The surface covered by this nanobody was mostly helical, a patch of leucine, alanine and proline side chains bordered by acidic residues. It belonged to a TfoX N-terminal domain-containing protein from Subtercola boreus. All structures and outcomes described here were predicted by computation, and none was checked by experiment.

Target sequence: MPTTEELFEALAAELLAQGAERSQMMGRPMFAVNGRMFACLSNDRLGVRLGAGTPELADALAVPGATLFSPGASKNGGGHRVWRDWASLPASAADAWPDVAGAALRHRLA

Starting nanobody, numbered sequentially rather than by an antibody scheme: DVQLQASGGGSVQAGGSLRLSCVASQNISTFLLMGWYRQVPGSQRERVALILRVLPFYAGSVEGRFTISRDNAKNSIYLQMNNLKPEDSAVYYCRASSFRSYWGQGTQVTVSS

A model of the two together, with the target as the first chain:
Amino acid sequence: MPTTEELFEALAAELLAQGAERSQMMGRPMFAVNGRMFACLSNDRLGVRLGAGTPELADALAVPGATLFSPGASKNGGGHRVWRDWASLPASAADAWPDVAGAALRHRLA
Amino acid sequence: DVQLQASGGGSVQAGGSLRLSCVASQNISTFLLMGWYRQVPGSQRERVALILRVLPFYAGSVEGRFTISRDNAKNSIYLQMNNLKPEDSAVYYCRASSFRSYWGQGTQVTVSS
């Protein structure tokens, strides 16, 4: 298995090619378009903004190991506060990362 | 709008080999992720072998026996399956993704003991 960082960097190269920008939030690598965040790597998980109540968010949360995103969570514990418009996917589901990142980019450009 | 055609399945005795092919309707170099999944009736599809960019990776149960490869000139990816076991019996599906997944039709692999 590629490492979580290898998976994220492969994803990042394609996001950049499609007009996303690298940024950081609280030390976490992230992507934005027009200054608006939509994807990040946090605690060896992919965080993606899909919008509250959207079918895309529901689909992402159905992926095994997915949860709502928690920006304050550590590697050893679950988060205490969640962002209801973001999903968090584990590295074990990394084959789903391209599709959910694509959905997040499309949601942000809409 | 992207079409994937999987072929090469069949019946083989345990210890045998098969080579699956998946032909894409567009240039495969444009996909971030390509690979093979398999499904036994009543179970979820499971990962078998993927190429992320140029990095191949395999399910532990097939590592050392299966090899994924691609031929850009033929717009194809392949799965060489050696030392096949009865537990490898499944419908095999190819996938390609560049922020949206496309799936081929399945091809049945049956390995008899």
């Amino acid at each position: 298995m590629p490492t979580t960082e290898e998976l994220f960097e492969a994803l990042a190269a394609e996001l950049l090619a499609q007009g996303a920008e690298r940024s950081q939030m609280m030390g976490r690598p992230m992507f934005a378009v027009n200054g608006r965040m939509f994807a990040c790597l946090s605690n060896d998980r992919l965080g993606v903004r899909l919008g509250a109540g959207t079918p895309e968010l529901a689909d992402a949360l159905a992926v095994p190991g997915a949860t709502l995103f928690s920006p304050g969570a550590s590697k050893n514990g679950g988060g205490h506060r969640v962002w209801r418009d973001w999903a968090s996917l584990p590295a074990s589901a990394a084959d789903a990362w391209p599709d959910v990142a694509g959905a997040a980019l499309r949601h942000r450009l809409a | 709008d992207v079409q994937l055609q999987a072929s090469g399945g069949g019946s083989v005795q345990a210890g045998g080999s098969l080579r699956l092919s998946c032909v894409a309707s567009q240039n495969i170099s444009t996909f971030l992720l390509m690979g093979w999944y398999r499904q036994v009736p009543g179970s979820q599809r499971e990962r078998v072998a993927l190429i992320l960019r140029v990095l191949p990776f395999y399910a532990g149960s097939v590592e050392g026996r299966f090899t994924i490869s691609r031929d850009n000139a033929k717009n194809s990816i392949y799965l060489q399956m050696n030392n096949l076991k009865p537990e490898d019996s499944a419908v095999y599906y190819c996938r390609a993704s560049s922020f949206r997944s496309y799936w081929g039709q399945g091809t049945q692999v049956t390995v008899s003991s």

Each trial mutated the reference, meaning the best binder found up to that point.

Trial 1 introduced L32D, and its predicted consequence for complex formation was a large loss. Leu32, in the binder's CDR1, had rested against target Ala10, Leu11 and Pro98. The variant could not be placed reliably, probably because aspartate is costly to bury against nonpolar side chains.

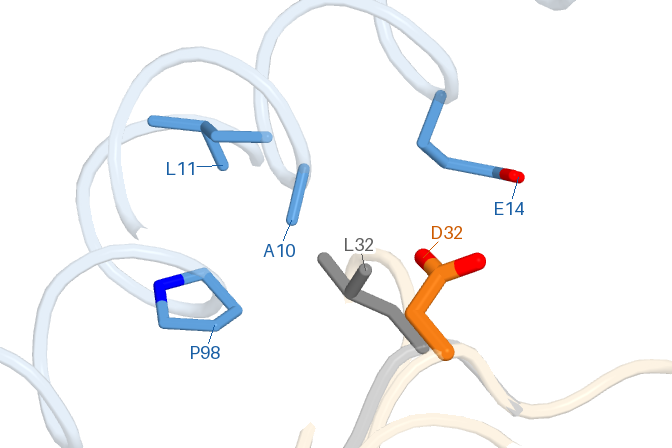
L32D overlaid on the reference pose near target Ala10, Leu11 and Pro98, with the old side chain gray, the new one orange and target residues blue. In every panel, a dashed line is a polar contact in that particular model; some don't hold up in repeat predictions, and the text doesn't count them.

In trial 2, the computed outcome of L33E was a large loss of binding. This CDR1 leucine had lain against target Asp95. No dependable binding geometry emerged for the variant, plausibly because glutamate would bring two negative charges together.

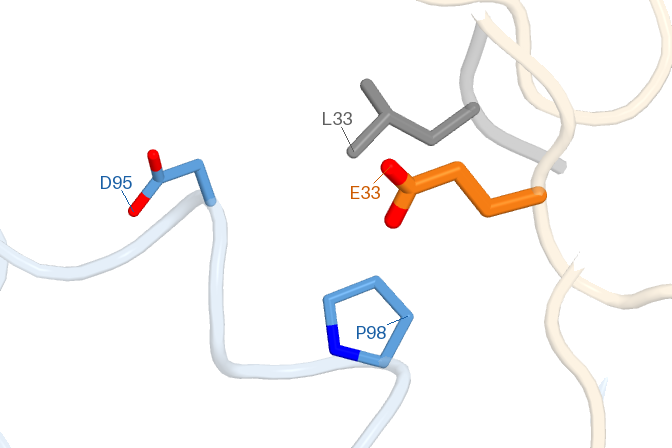
L33E beside target Asp95 and Pro98.

Trial 3 paired L32I with F99K, a design expected to fall far behind the reference if tested. In CDR3, Phe99 had nestled among target Leu11, Glu14, Leu15, Gln18, Pro98, Ala101 and Gly102. Lysine seemed ill suited to that pocket, but isoleucine might also have disturbed the CDR1 packing, and the uncertain complex left the blame undivided.

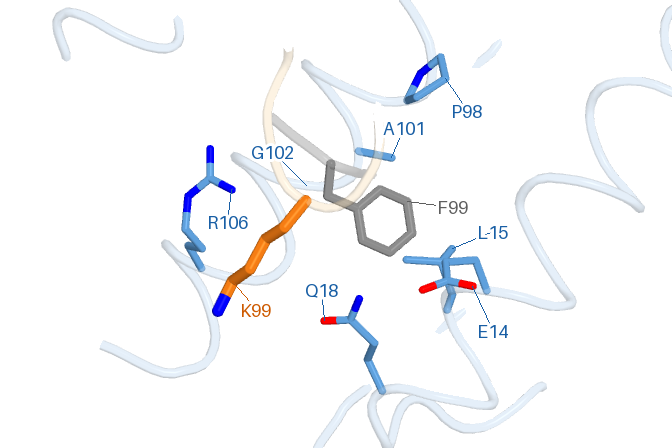
F99K overlaid on the reference pose among target Leu15, Pro98, Gly102 and Arg106.

Trial 4 made L55A, with no real consequence predicted for complex formation. Leu55 in CDR2 had only grazed target Glu6, and alanine kept no lasting contact. There was apparently little to lose, and the reference stayed unchanged.

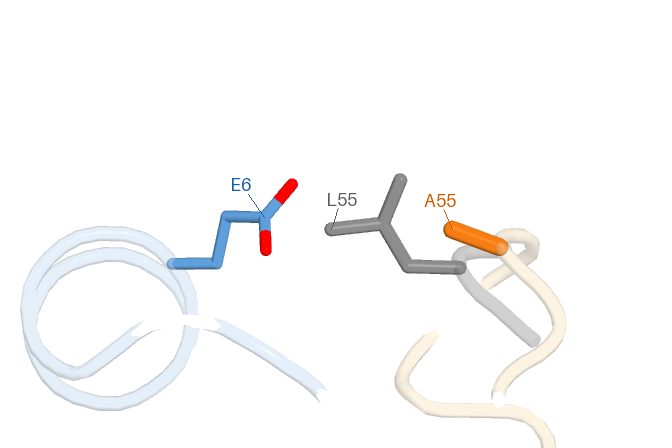
L55A near target Glu6.

The modelled outcome of F99Q, in trial 5, was a large loss of binding. The variant had no trustworthy placement. Glutamine could in principle retain the backbone hydrogen bond from binder Phe99 to target Arg106, so the likelier cause was removal of the aromatic ring from its pocket.

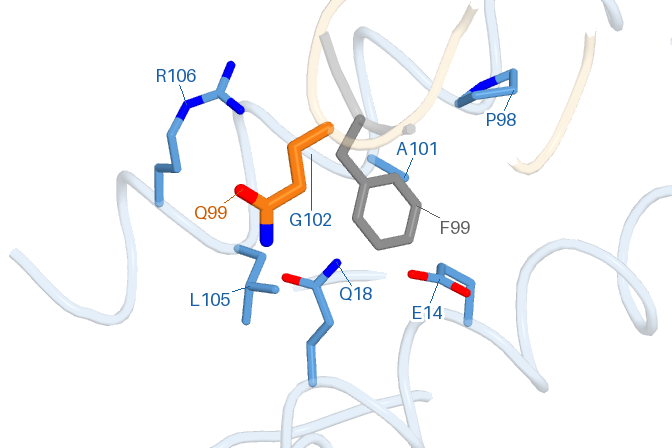
F99Q overlaid on the reference pose among target Glu14, Gln18, Pro98 and Arg106.

If tested, L33R from trial 6 was expected to finish far behind the reference. Arginine might have paired with target Asp95, which the leucine had touched, yet no convincing complex emerged. Since both charges had failed here, the position probably needed a compact, uncharged side chain.

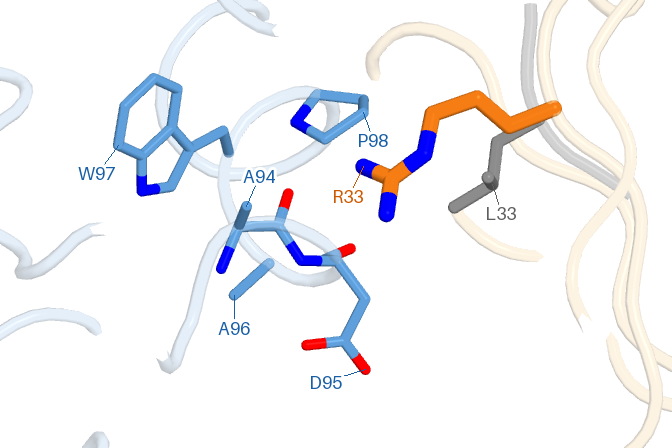
L33R overlaid on the reference pose near target Ala94, Asp95 and Pro98.

Trial 7 introduced L50F, and the predicted consequence for complex formation was a gain. The CDR2 leucine had scarcely reached target Asp95, whereas phenylalanine lay against both Ala94 and Asp95, perhaps filling spare room. Elsewhere, binder Leu33 gained contact with target Pro98, and binder Leu55 with target Pro2 and Glu6. Binder Leu32 and Phe57 lost touch with target Ala10 and Pro2, respectively. This variant became the reference.

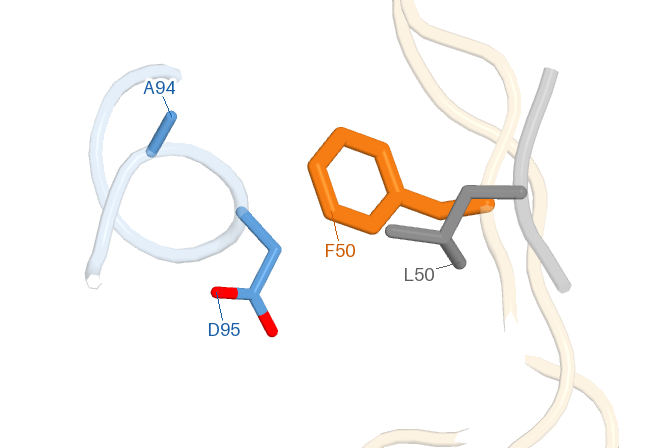
L50F beside target Ala94 and Asp95.

In trial 8, the computed outcome of L52F with S98Y was a gain in binding. In CDR2, Phe52 kept the leucine's contacts with target Leu7, Ala10 and Pro98 and added Ala94. In CDR3, where serine had just brushed target Glu14, Tyr98 leaned on that residue and hydrogen-bonded to both it and Gln18. Binder Phe50 gave up target Ala94, and binder Arg53 gave up target Ala10. Either the broader packing or the new hydrogen bonds could have supplied the gain, and both mutations were carried forward.

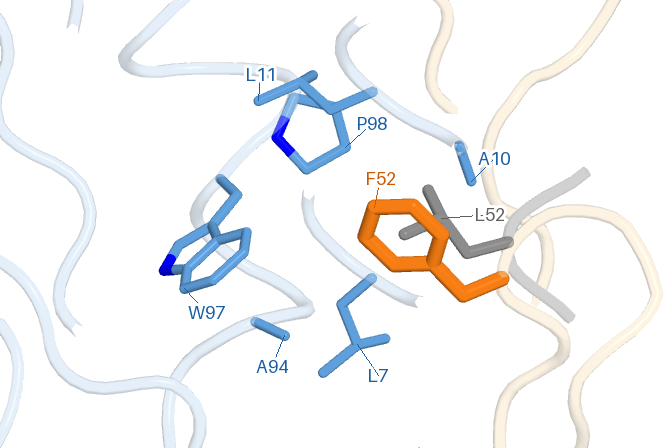
L52F among target Leu7, Ala10, Ala94 and Pro98.

Trial 9 combined S97A and Y98W, which were expected to come out behind the reference in a test. Alanine removed the hydrogen bond from binder Ser97 to target Asp99. Tryptophan contacted target Leu11, Glu14 and Pro98 and still hydrogen-bonded to Glu14, but the bond to Gln18 disappeared, as did the contact of binder Phe99 with target Pro98. The added packing apparently did not repay these losses, although neither mutation was examined alone.

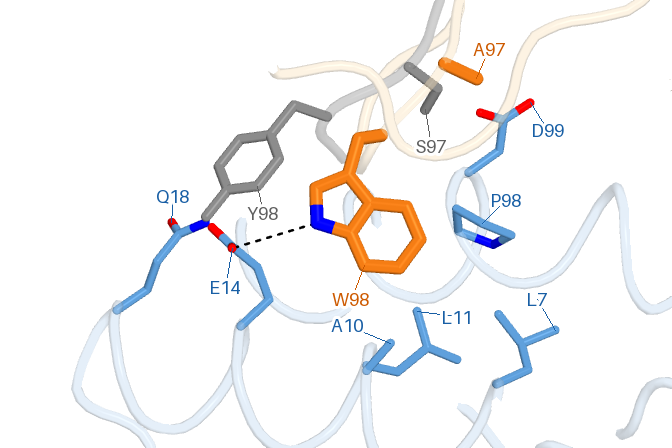
S97A and Y98W near target Leu11, Glu14, Gln18, Pro98 and Asp99.

Trial 10 made L55F, and its modelled effect on complex formation was a gain. The leucine had by then been touching target Pro2 and Glu6, while phenylalanine touched only Pro2, and binder Arg100 lost contact with target Arg106. Aromatic rings often sit well against proline, but the contacts did not clearly explain the improvement. The mutation joined the reference.

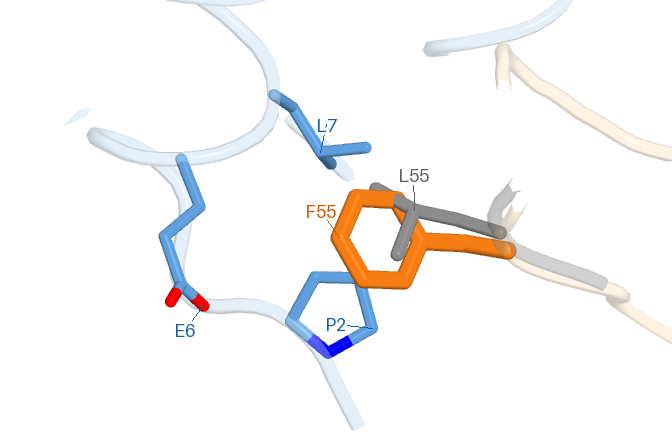
L55F near target Pro2, Glu6 and Leu7.

The predicted outcome of S101K, in trial 11, was a large loss of binding. The CDR3 serine had hydrogen-bonded to target Asp99. Lysine merely rested against that residue and formed no salt bridge, suggesting that a short, well-placed hydroxyl was worth more here than an opposite charge on a long chain.

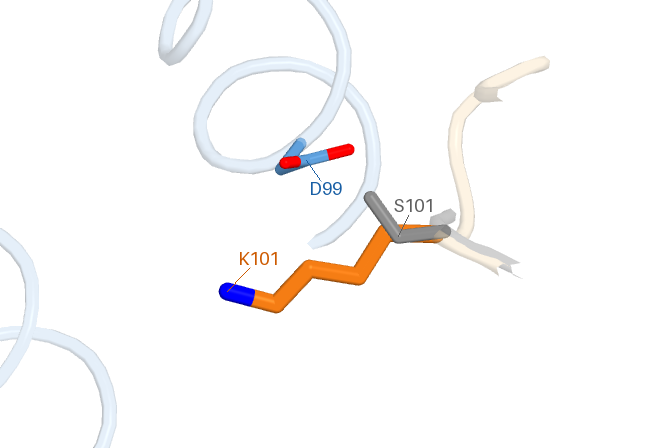
S101K beside target Asp99.

Put to a test, the F50L reversion of trial 12 was expected to trail the reference by a wide margin. Leucine still touched target Asp95, but the salt bridge from binder Arg95 to that aspartate was lost. The ring may therefore have helped by supporting the neighbouring polar contacts.

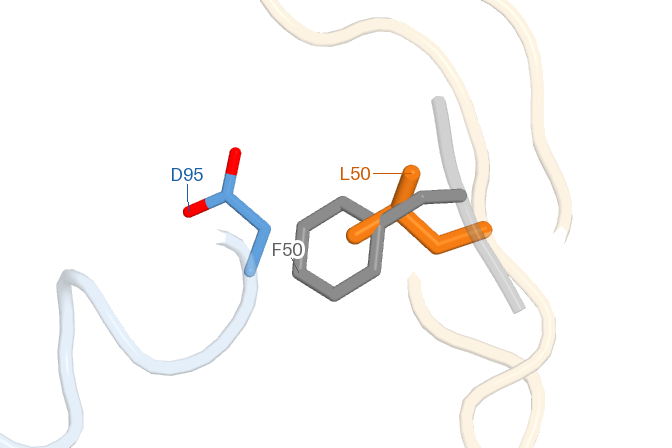
F50L beside target Asp95.

Trial 13 joined F52E to F55N, and the computed consequence for complex formation was a large loss. Binder Phe52 had covered target Leu7, Ala10, Ala94 and Pro98, and binder Phe55 had covered target Pro2. With both rings replaced by polar groups, the binder found no reliable orientation. Lost hydrophobic packing was the likely cause, with each mutation's share unknown.

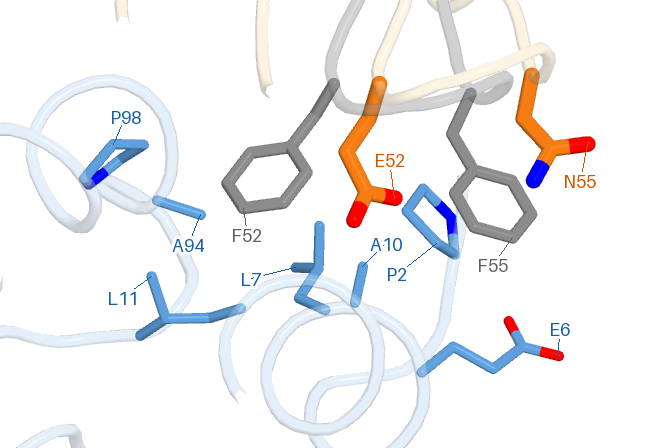
F52E and F55N near target Pro2, Leu7, Ala10, Ala94 and Pro98.

In trial 14, the modelled outcome of S97D was a large loss of binding. The binder's serine had hydrogen-bonded to target Asp99, and the variant gave no credible complex. A carboxylate would presumably have replaced that bond with repulsion.

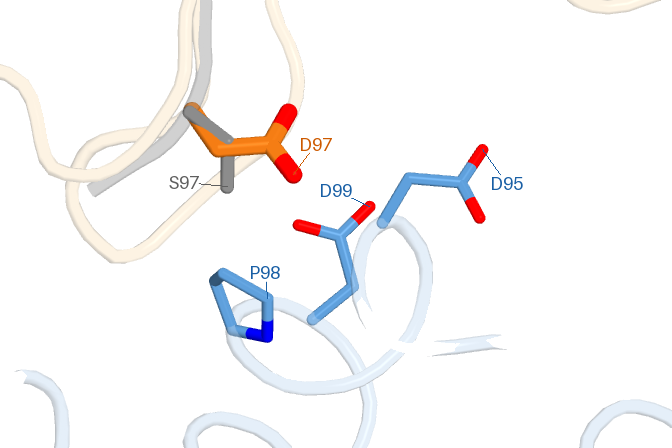
S97D overlaid on the reference pose near target Asp95, Pro98 and Asp99.

R95Y, in trial 15, was predicted to come out far behind the reference if tested. This CDR3 arginine had formed salt bridges with target Asp95 and Asp99 and a hydrogen bond to the Asp95 backbone. Tyrosine offered only a hydrogen bond to Asp99, while binder Ser101 lost its own. New contacts from binder Phe55 to target Glu6 and from binder Arg100 to target Arg106 seemingly could not replace the charge pairing.

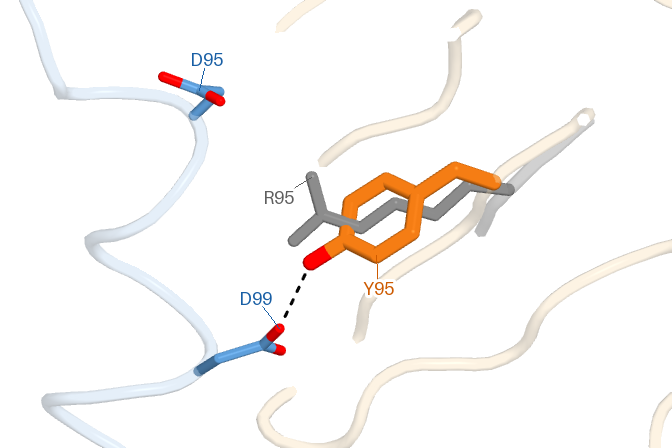
R95Y beside target Asp95 and Asp99.

Trial 16 introduced L32S, and its predicted effect on complex formation was a large loss. Serine kept contact with target Pro98 but left Leu11 and hydrogen-bonded to Glu14. Binder Arg53 lost its salt bridge to that glutamate, and binder Tyr98 lost its hydrogen bonds to Glu14 and Gln18. In exchange, binder Phe52 reached target Leu11 and Trp97, and the binder's Phe99 backbone bonded to Glu14. As with L32D, a polar group seemed a poor substitute for the leucine's packing.

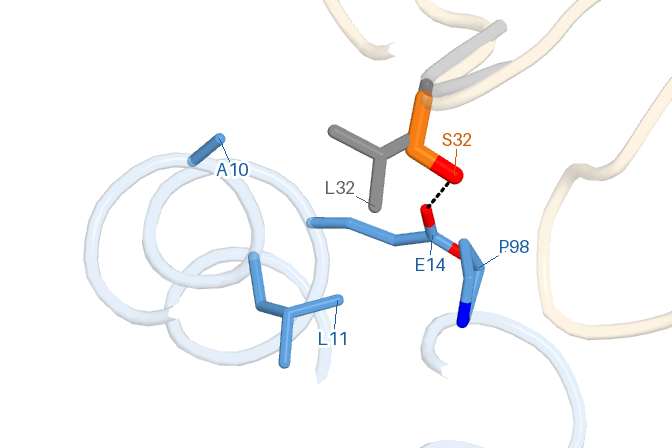
L32S among target Ala10, Leu11, Glu14 and Pro98.

The computed outcome of R95A, in trial 17, was a large loss of binding. Alanine made no persistent contact where the arginine had bridged target Asp95 and Asp99. With no other contacts changing, the result pointed to the arginine's own interactions as the missing element.

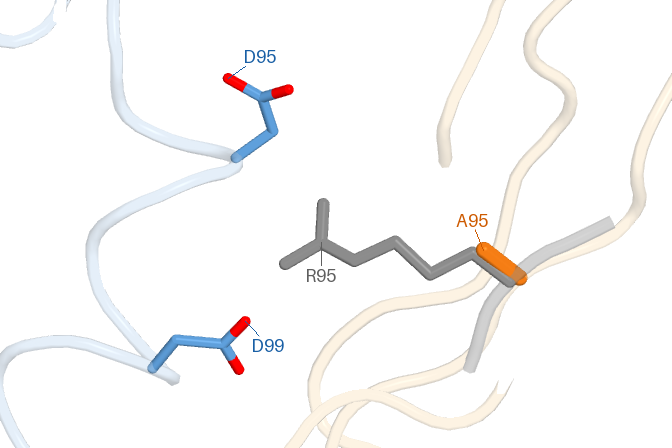
R95A near target Asp95 and Asp99.

Trial 18 paired R53N with R95N, a combination expected to test far below the reference. Arg53 in CDR2 had lain against target Ala10 and Glu14, forming a salt bridge with the latter. The short, neutral asparagines could preserve neither that bridge nor those of binder Arg95, and the placement became uncertain. Given the earlier results at binder position 95, the loss said little about Arg53 itself.

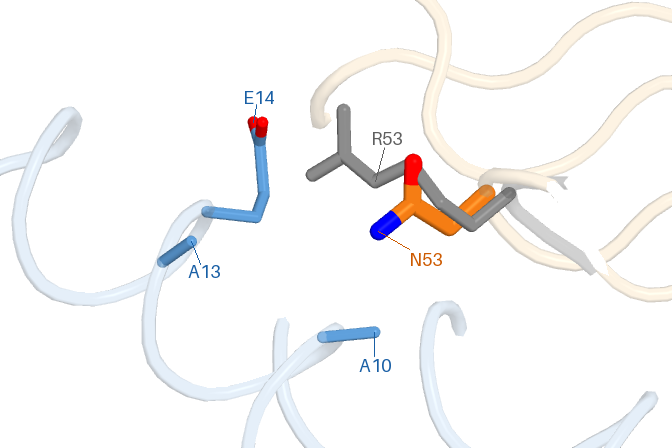
R53N near target Ala10, Ala13 and Glu14.

Trial 19 made R53K, with no real difference predicted for complex formation. Lysine no longer packed against target Glu14 but retained the salt bridge and the contact with Ala10. Either long, positive side chain apparently served, and the reference kept its arginine.

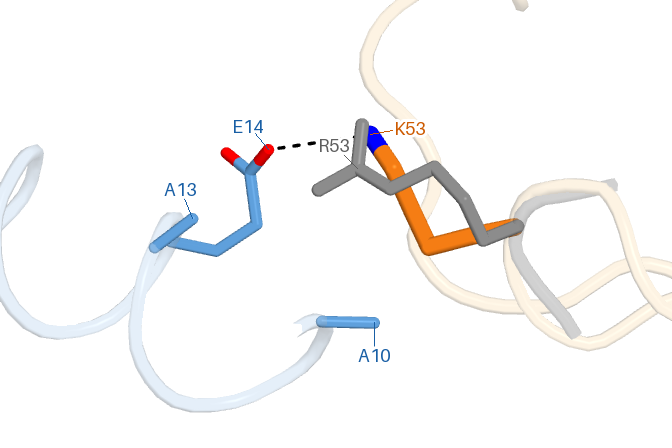
R53K near target Ala10, Ala13 and Glu14.

The best design overall was that of trial 10, carrying L50F, L52F, L55F and S98Y. It was predicted to bind far better than the starting nanobody, and its interface was modelled with confidence.

Final sequence: DVQLQASGGGSVQAGGSLRLSCVASQNISTFLLMGWYRQVPGSQRERVAFIFRVFPFYAGSVEGRFTISRDNAKNSIYLQMNNLKPEDSAVYYCRASYFRSYWGQGTQVTVSS

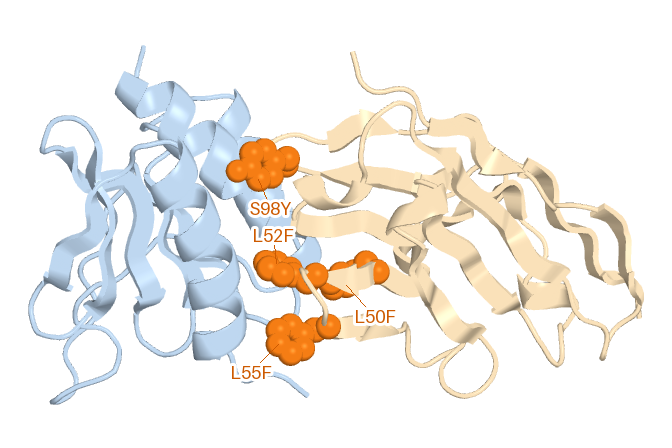
The whole final complex, with the target pale blue, the binder pale orange and the side chains changed by L50F, L52F, L55F and S98Y as orange spheres.

The predictions favored a binder that covered the target's nonpolar patch with leucines at positions 32 and 33 and filled the pocket around target Leu15 and Gly102 with Phe99. In CDR2 they favored phenylalanine at position 50 against target Asp95, and at position 55 against target Pro2. Binder Phe52 and Tyr98 were favored as a pair, one spreading over nonpolar surface and the other hydrogen-bonding to target Glu14 and Gln18.

The acidic border was best met by binder Arg95 spanning target Asp95 and Asp99, serines at positions 97 and 101 bonding to Asp99, and arginine or lysine at position 53 facing Glu14. Framework Tyr37 and Arg47 also engaged target Asp95, although neither was varied. The predictions argued against polar or charged replacements at binder positions 32, 33 and 99, a return to leucine at 50, an acid at 97, and removal of Arg95. Positive charge at positions 33 and 101 was also disfavored, suggesting that this acidic surface rewarded a basic side chain only where its length and placement suited the site.